Q: What is the target, and where is the site?

A: It is an ABC transporter related protein from Solidesulfovibrio, possibly just one domain. The site is a largely helical surface that mixes arginines with hydrophobic side chains. All structures and outcomes here are computed, with each change judged from a modelled interface rather than measured.

Q: The target sequence is: MDAKETVLDVAGLACSLGDRTVLGGVDLALSQGDFAFLTGPSGSGKTTLLRLLHGSLPWQEGRGMIAGHDLSVVTPAGLYKLRRDVSMVFQDFRILPDRTVYDNVALPLVVRGMERTRLRRRVDSALLALELADDAGRLCAELPGGGQQRVAIARAVVAGPKIMLADEPTGNLDAALSAKVLSILRQFALHGTAVLMATHDRELMAGAPDALVFTLPGGEGEA

The starting design, an 82-residue minibinder, is: MSEYEKKQRRKLKKYFYGLLEILYYQVLADDYSEEEIIDTLKKLGKTIRAMIKFEENPEDFNFDEEFANDEYDFSDYDEYLD

This is the structural model for those sequences.
């Protein structure tokens, strides 16, 4: 009987930016296929935590393992290896609006030099999973709001990361579109990709009552 | 082309795509400085010039001499390339 693989293991993570303590001793762990919310008040350090896990900020204190990478020893030269296993889904889409849906989703595989037949299979699978197959030839600028976010997610998953970090991925969407994005992210977790989704949307979280919840304490503001 | 030369060409191809993927993450994340992106572009330029040098005289090309002190290990790109 095989135990689930640990994908994220953080203990005693502390981080200061200048003189301000932003994270004061965070513990969290995720296994393969876990879906978790990262929540807390505005200014509680959610974005800072995700940046540390993604390697965008240097690690300071505590133990941090993500997708088999030790965050305390990752160098700028080695960061790309971490980012193959750890993808980030951003609130602002970051798509190429004047290129097709297909081209946007294919881009991570194109830059890796993947062979055309294999690349097409991977892209088609990601498009199907994100309900984008019928839109493959459309320019991304032509998609309504939720469609562009789904393109960003498809691009983030096409290369098969071990964990997805999502920073307020629904912050600009109405409730129905937010629920759709949540449902899609949960489907990837059901199929083995760990997901850590930062949000402050309590109604959205109520739609996934079986999800793990990690709560950061109040903001770093002084009394 | 000899087996040695085919191996040198494949190493160059891995370096090209490895650096291209790094650039992709730098641009996507929007958390890299302009200096870091320019540095990656300079390394891509070096790789392109080495590819040209290889095509001009493949029998004399030695990848390990051209990239002797490089920190990158792109061997895992074999799973993507033909």
């Amino acid at each position: 009987m095989d135990a689930k693989e640990t994908v994220l293991d953080v203990a005693g993570l502390a981080c200061s930016l200048g003189d301000r303590t932003v994270l004061g001793g965070v513990d969290l762990a995720l296994s393969q296929g876990d879906f978790a919310f990262l929540t807390g008040p505005s200014g509680s350090g959610k974005t800072t935590l995700l940046r540390l896990l993604h390697g965008s900020l240097p690690w300071q204190e505590g133990r941090g393992m993500i997708a088999g990478h030790d965050l305390s020893v990752v160098t700028p030269a080695g960061l790309y290896k971490l980012r193959r296993d750890v993808s980030m889904v951003f609130q602002d889409f970051r798509i190429l609006p004047d290129r097709t849906v297909y081209d946007n989703v294919a881009l991570p595989l194109v830059v890796r030099g993947m062979e055309r037949t294999r690349l097409r299979r991977r892209v088609d699978s990601a498009l199907l999973a994100l309900e984008l197959a019928d839109d493959a030839g459309r320019l991304c600028a032509e998609l309504p709001g939720g469609g562009q976010q789904r393109v960003a997610i498809a691009r983030a998953v096409v290369a098969g990361p071990k964990i997805m970090l999502a920073d307020e991925p629904t912050g600009n969407l109405d409730a129905a579109l937010s629920a759709k994005v949540l449902s899609i992210l949960r489907q990837f977790a059901l199929h083995g990709t760990a997901v850590l989704m930062a949000t402050h949307d309590r109604e959205l979280m109520a739609g996934a009552p079986d999800a793990l919840v990690f709560t950061l304490p109040g903001g770093e503001g002084e009394a | 082309m000899s087996e040695y030369e085919k191996k040198q060409r494949r190493k160059l191809k891995k370096y090209f795509y490895g650096l291209l993927e790094i650039l992709y993450y730098q641009v996507l994340a929007d958390d890299y400085s302009e200096e870091e992106i320019i540095d990656t572009l300079k390394k891509l330029g070096k790789t392109i010039r080495a590819m040209i040098k290889f095509e001009e005289n493949p029998e004399d090309f030695n990848f390990d001499e051209e990239f002797a002190n490089d920190e990158y290990d792109f061997s895992d790109y074999d799973e993507y390339l033909d």

With that design as the baseline, how does binding shift, if at all, with Y77W?

A: It is not predicted to shift. Binder Tyr77, in helix 4, hydrogen-bonds to target Arg84 and rests against Arg84 and Arg112. Tryptophan adds contact with target Tyr80 but drops the hydrogen bond, and binder Asp76 loses its salt bridge to Arg84. These changes may offset each other.

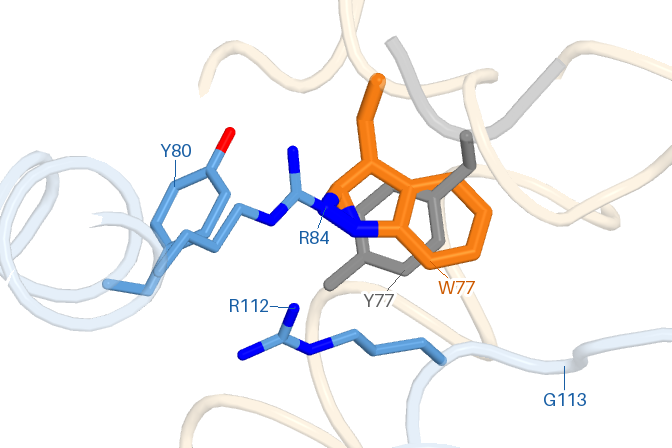
Y77W near target Tyr80, Arg84 and Arg112, with the old side chain gray, the new one orange and target residues blue. The close-ups each come from a single predicted structure, whose polar contacts are dashed; the text goes by what most predictions agree on, which may be fewer bonds.

Q: Rate Y24M as a modification to binding.

A: Neutral, the prediction suggests. Binder Tyr24, in helix 1, covers target Leu107, Pro108 and Val111, and methionine covers the same patch. Hydrophobic surface seems to matter here more than a ring.

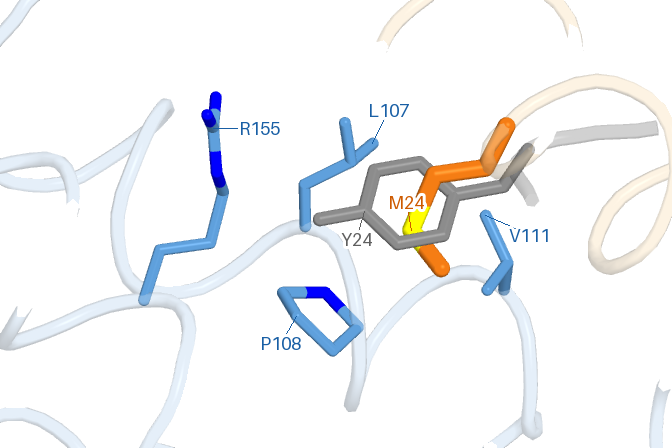
Y24M beside target Leu107, Pro108, Val111 and Arg155.

Q: Does the binder's Y80W replacement weaken or strengthen the association?

A: Neither, as modelled. This helix 4 tyrosine hydrogen-bonds to target Arg112 and lies against it and Met114. Tryptophan also reaches target Leu109 and Arg118, but that hydrogen bond and binder Asp76's salt bridge disappear, perhaps cancelling the wider contact.

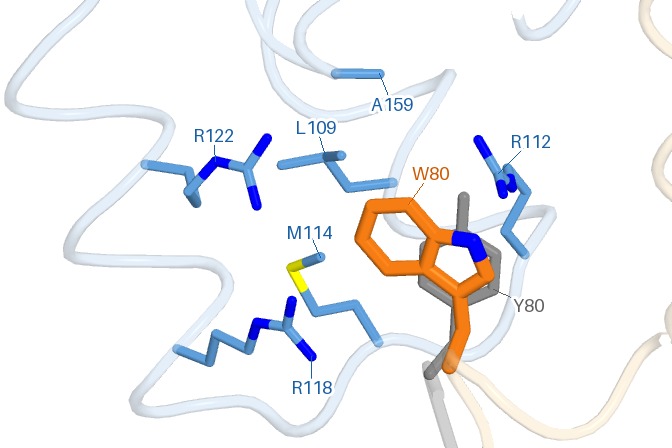
Binder Y80W among target Leu109, Arg112, Met114 and Arg118.

Q: With E79K, does the binder become less sticky?

A: No, it is predicted to be equally sticky. Binder Glu79, in helix 4, hydrogen-bonds to target Arg118 through its backbone, while lysine only grazes that arginine. The glutamate forms no salt bridge, which may be why reversing its charge is tolerated. The starting design remains the baseline.

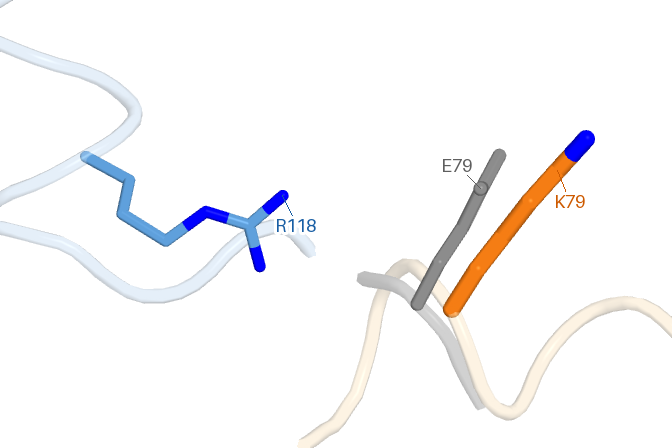
E79K next to target Arg118.

Q: How does binding shift with Y77Q?

A: Upward, in the prediction. Glutamine keeps the tyrosine's hydrogen bond to target Arg84 while giving up its packing against Arg84 and Arg112. A slimmer polar side chain may suit these arginines better than either ring, though the contacts alone don't explain the gain. Y77Q joins the baseline.

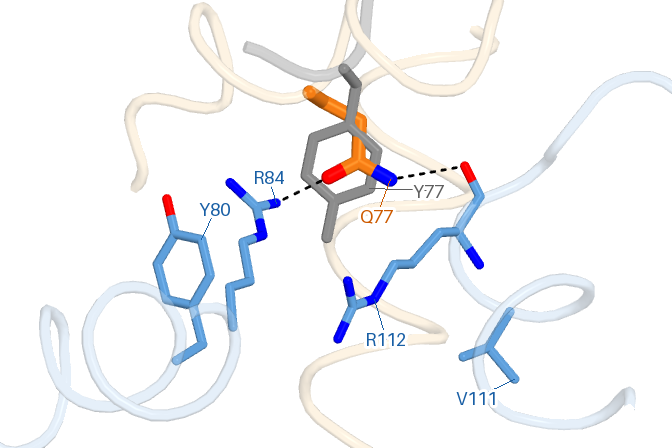
Y77Q near target Tyr80, Arg84, Val111 and Arg112.

Q: How would you rate A29T?

A: Most likely neutral for predicted binding. Binder Ala29, at the end of helix 1, makes only glancing contact with target His54, Arg83, Phe90 and Arg94. Threonine also brushes target Ser56 but settles firmly against nothing, so alanine stays.

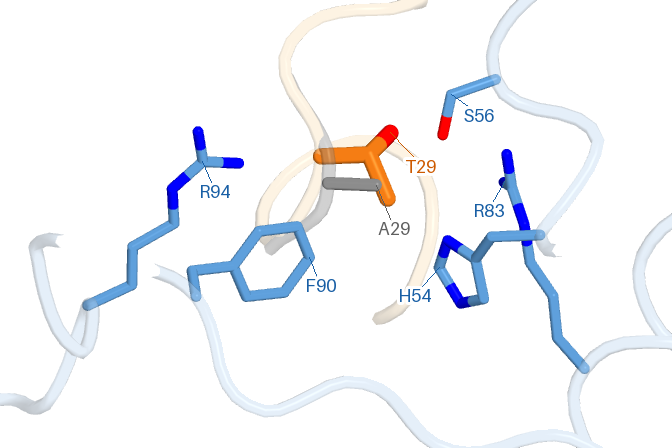
A29T facing target His54, Ser56, Arg83, Phe90 and Arg94.

Q: Does A29Y weaken or strengthen the association?

A: It is predicted to strengthen it. Tyrosine turns alanine's light touches into real packing against target His54, Arg83 and Phe90. Its ring probably fills space that alanine and threonine are too short to occupy, and flat aromatic and arginine side chains make good neighbours for it. A29Y is carried forward.

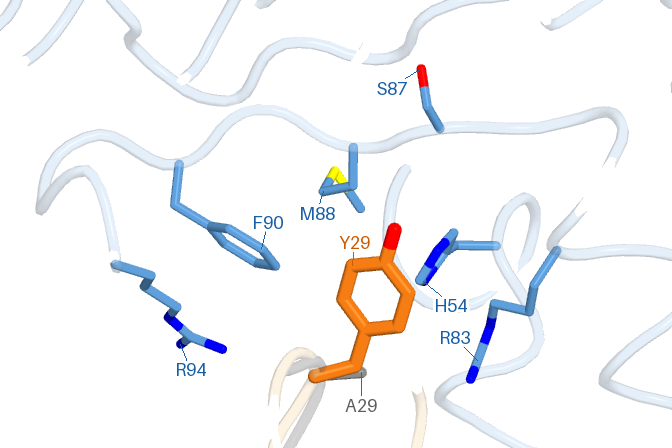
A29Y among target His54, Arg83, Met88 and Phe90.

Q: Is the binder less sticky with L28F?

A: No, the model has it equally sticky. Binder Leu28, in helix 1, hydrogen-bonds through its backbone to target Arg94. Phenylalanine keeps this and adds packing against target Arg94, Leu96, Leu107 and Arg155, while nearby salt bridges rearrange. More contact brings no clear benefit here, and leucine stays.

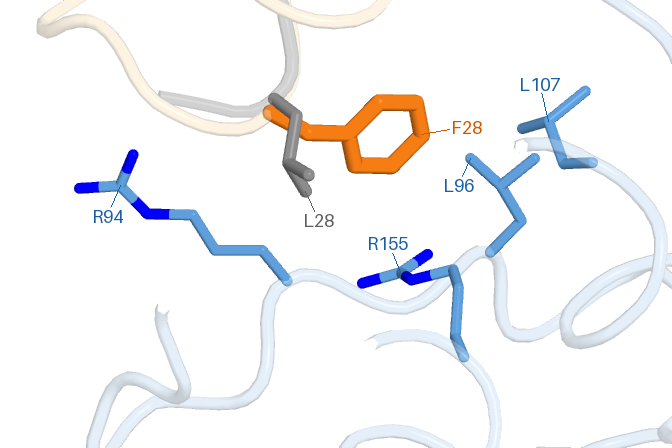
L28F near target Arg94, Leu96, Leu107 and Arg155.

Q: Which way, if any, does Y17L shift binding?

A: Sharply downward, by prediction. Binder Tyr17, in helix 1, lies against target Arg112 and Gly113, whereas leucine merely skims Val110, Val111 and Gly113. Binder Leu20 also loses its packing on target Val111, and binder Glu21 its packing on Arg112. The flat ring may help seat this whole stretch of helix.

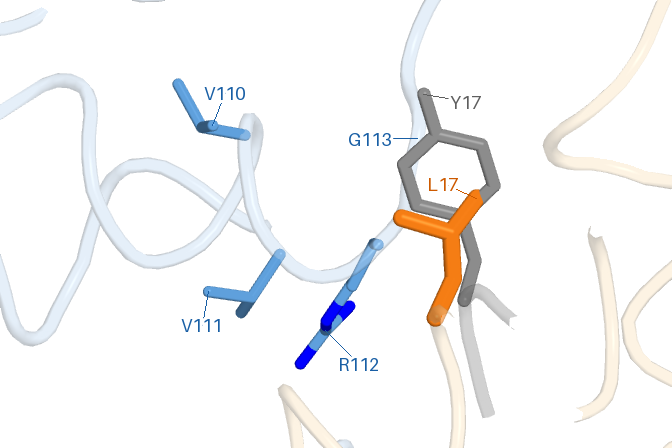
Y17L beside target Val110, Val111, Arg112 and Gly113.

Q: Rate Y17W for me.

A: Most likely harmful to predicted binding, though less so than leucine. Tryptophan preserves the contacts with target Arg112 and Gly113 and adds Val111, so lost packing doesn't explain the drop. Tyrosine's particular size, shape or hydroxyl may matter. The baseline keeps Tyr17.

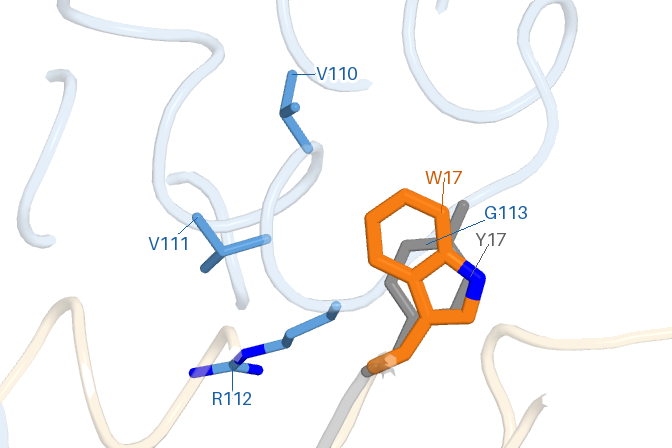
Y17W beside target Val110, Val111, Arg112 and Gly113.

Q: Do Y32E, E56K, E79K and L81F together weaken or strengthen the association?

A: They are predicted to strengthen it greatly, and all four enter the baseline. Binder positions 32, in a loop, and 56, in helix 2, have no lasting target contact before or after. In helix 4, Phe81 rests on target Gly113 as leucine does. Lys79 keeps the backbone hydrogen bond to target Arg118 but brings a like charge close to Arg84.

Elsewhere, binder Leu28 gains contact with target Arg155, binder Asp30 pairs with target Arg83, and binder Asp31 switches from Arg83 to Arg51. Hydrogen bonds from binder Tyr25 to the Arg83 backbone and from binder Tyr80 to Arg112 are lost. The rearranged salt bridges may contribute, but no single replacement can take the credit, and E79K alone is neutral on the starting design.

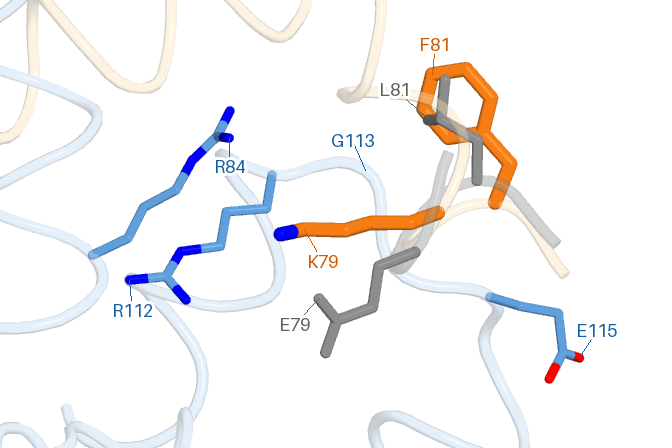
L81F and E79K near target Arg84, Arg112, Gly113 and Glu115.

Q: Does Y25W make the binder less sticky?

A: Yes, less sticky according to the model. Binder Tyr25, in helix 1, sits against target Tyr80 and Arg83 and hydrogen-bonds to Arg112. Tryptophan retains the packing but not the bond. Binder Leu28 also slips off target Arg155, and binder Tyr29 off Met88. The missing hydroxyl and extra bulk are plausible causes, and tyrosine stays.

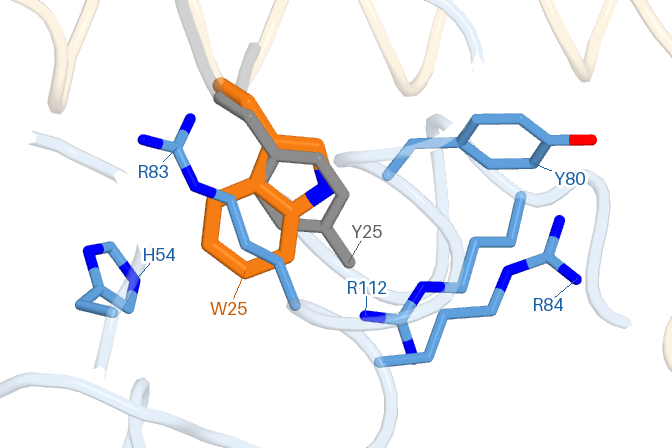
Y25W among target His54, Tyr80, Arg83, Arg84 and Arg112.

Q: Is there any shift in binding with D82F?

A: A downward one is predicted. Asp82, the binder's last residue, lightly touches target Glu115 and Arg118, while phenylalanine finds no stable partner. Binder Gln77 also loses a hydrogen bond to the backbone of target Arg112. An acidic tail may suit this arginine-rich edge better, so aspartate is kept.

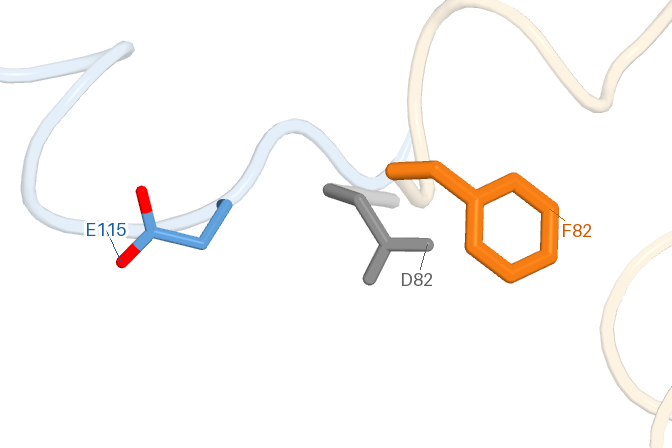
D82F near target Glu115.

Q: What rating does L20I get?

A: Probably harmful, going by predicted binding. Leucine and isoleucine at this helix 1 position both contact target Val111, but binder Leu28 loses its contact with target Arg155. Isoleucine branches closer to the backbone and is less comfortable in helices, so it may subtly alter the fit. Leucine stays.

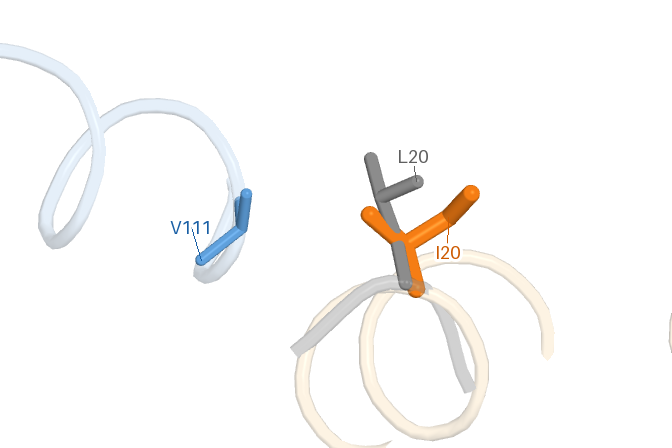
L20I against target Val111.

Q: Does E71G weaken or strengthen the association?

A: Neither, in the prediction. Binder Glu71, in a loop, leans on target Ala77, which glycine hardly reaches. That contact appears dispensable, and the baseline is unchanged.

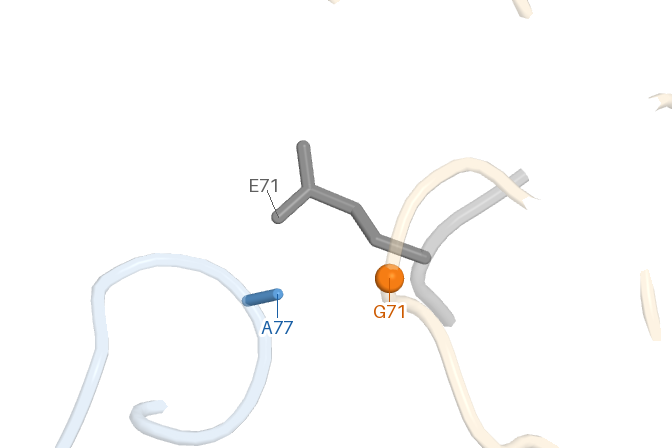
E71G beside target Ala77.

Q: Which design comes out best overall?

A: The one carrying A29Y, Y32E, E56K, Y77Q, E79K and L81F. It is predicted to bind far better than the start, with a confidently modelled interface.

Its sequence is: MSEYEKKQRRKLKKYFYGLLEILYYQVLYDDESEEEIIDTLKKLGKTIRAMIKFEKNPEDFNFDEEFANDEYDFSDQDKYFD

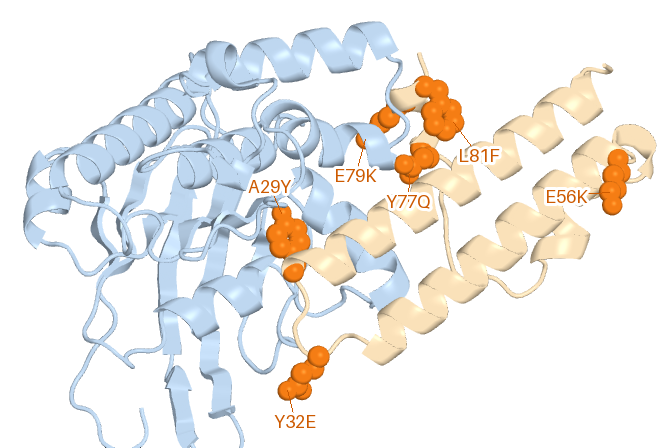
The final complex, with the target pale blue, the binder pale orange and side chains that differ from the start as orange spheres.

Q: What does this target want from a binder?

A: The predictions favor a helix whose side chains fit closely. They prefer tyrosine at binder position 17, over target Arg112 and Gly113, and at 25, where it both packs and hydrogen-bonds. Position 29 favors tyrosine too, reaching target His54, Arg83 and Phe90. Around target Val111, position 20 prefers leucine to isoleucine, while 24 accepts tyrosine or methionine. Position 77 favors glutamine, hydrogen-bonded to target Arg84, over an aromatic ring.

Acidic residues complement the target's arginines in the best model: binder Glu21 pairs with Arg84 and Arg112, Asp30 with Arg83, Asp31 with Arg51, and Asp76 with Arg84, although none is tested by replacement. Glu32, Lys56, Lys79 and Phe81 are supported only as a set.

The predictions argue against leucine at 17 above all, and also against tryptophan at 17 or 25, isoleucine at 20 and phenylalanine at 82. Larger rings at 28, 77 and 80 bring no predicted gain, so added bulk seems most useful where a small side chain leaves room, as at 29.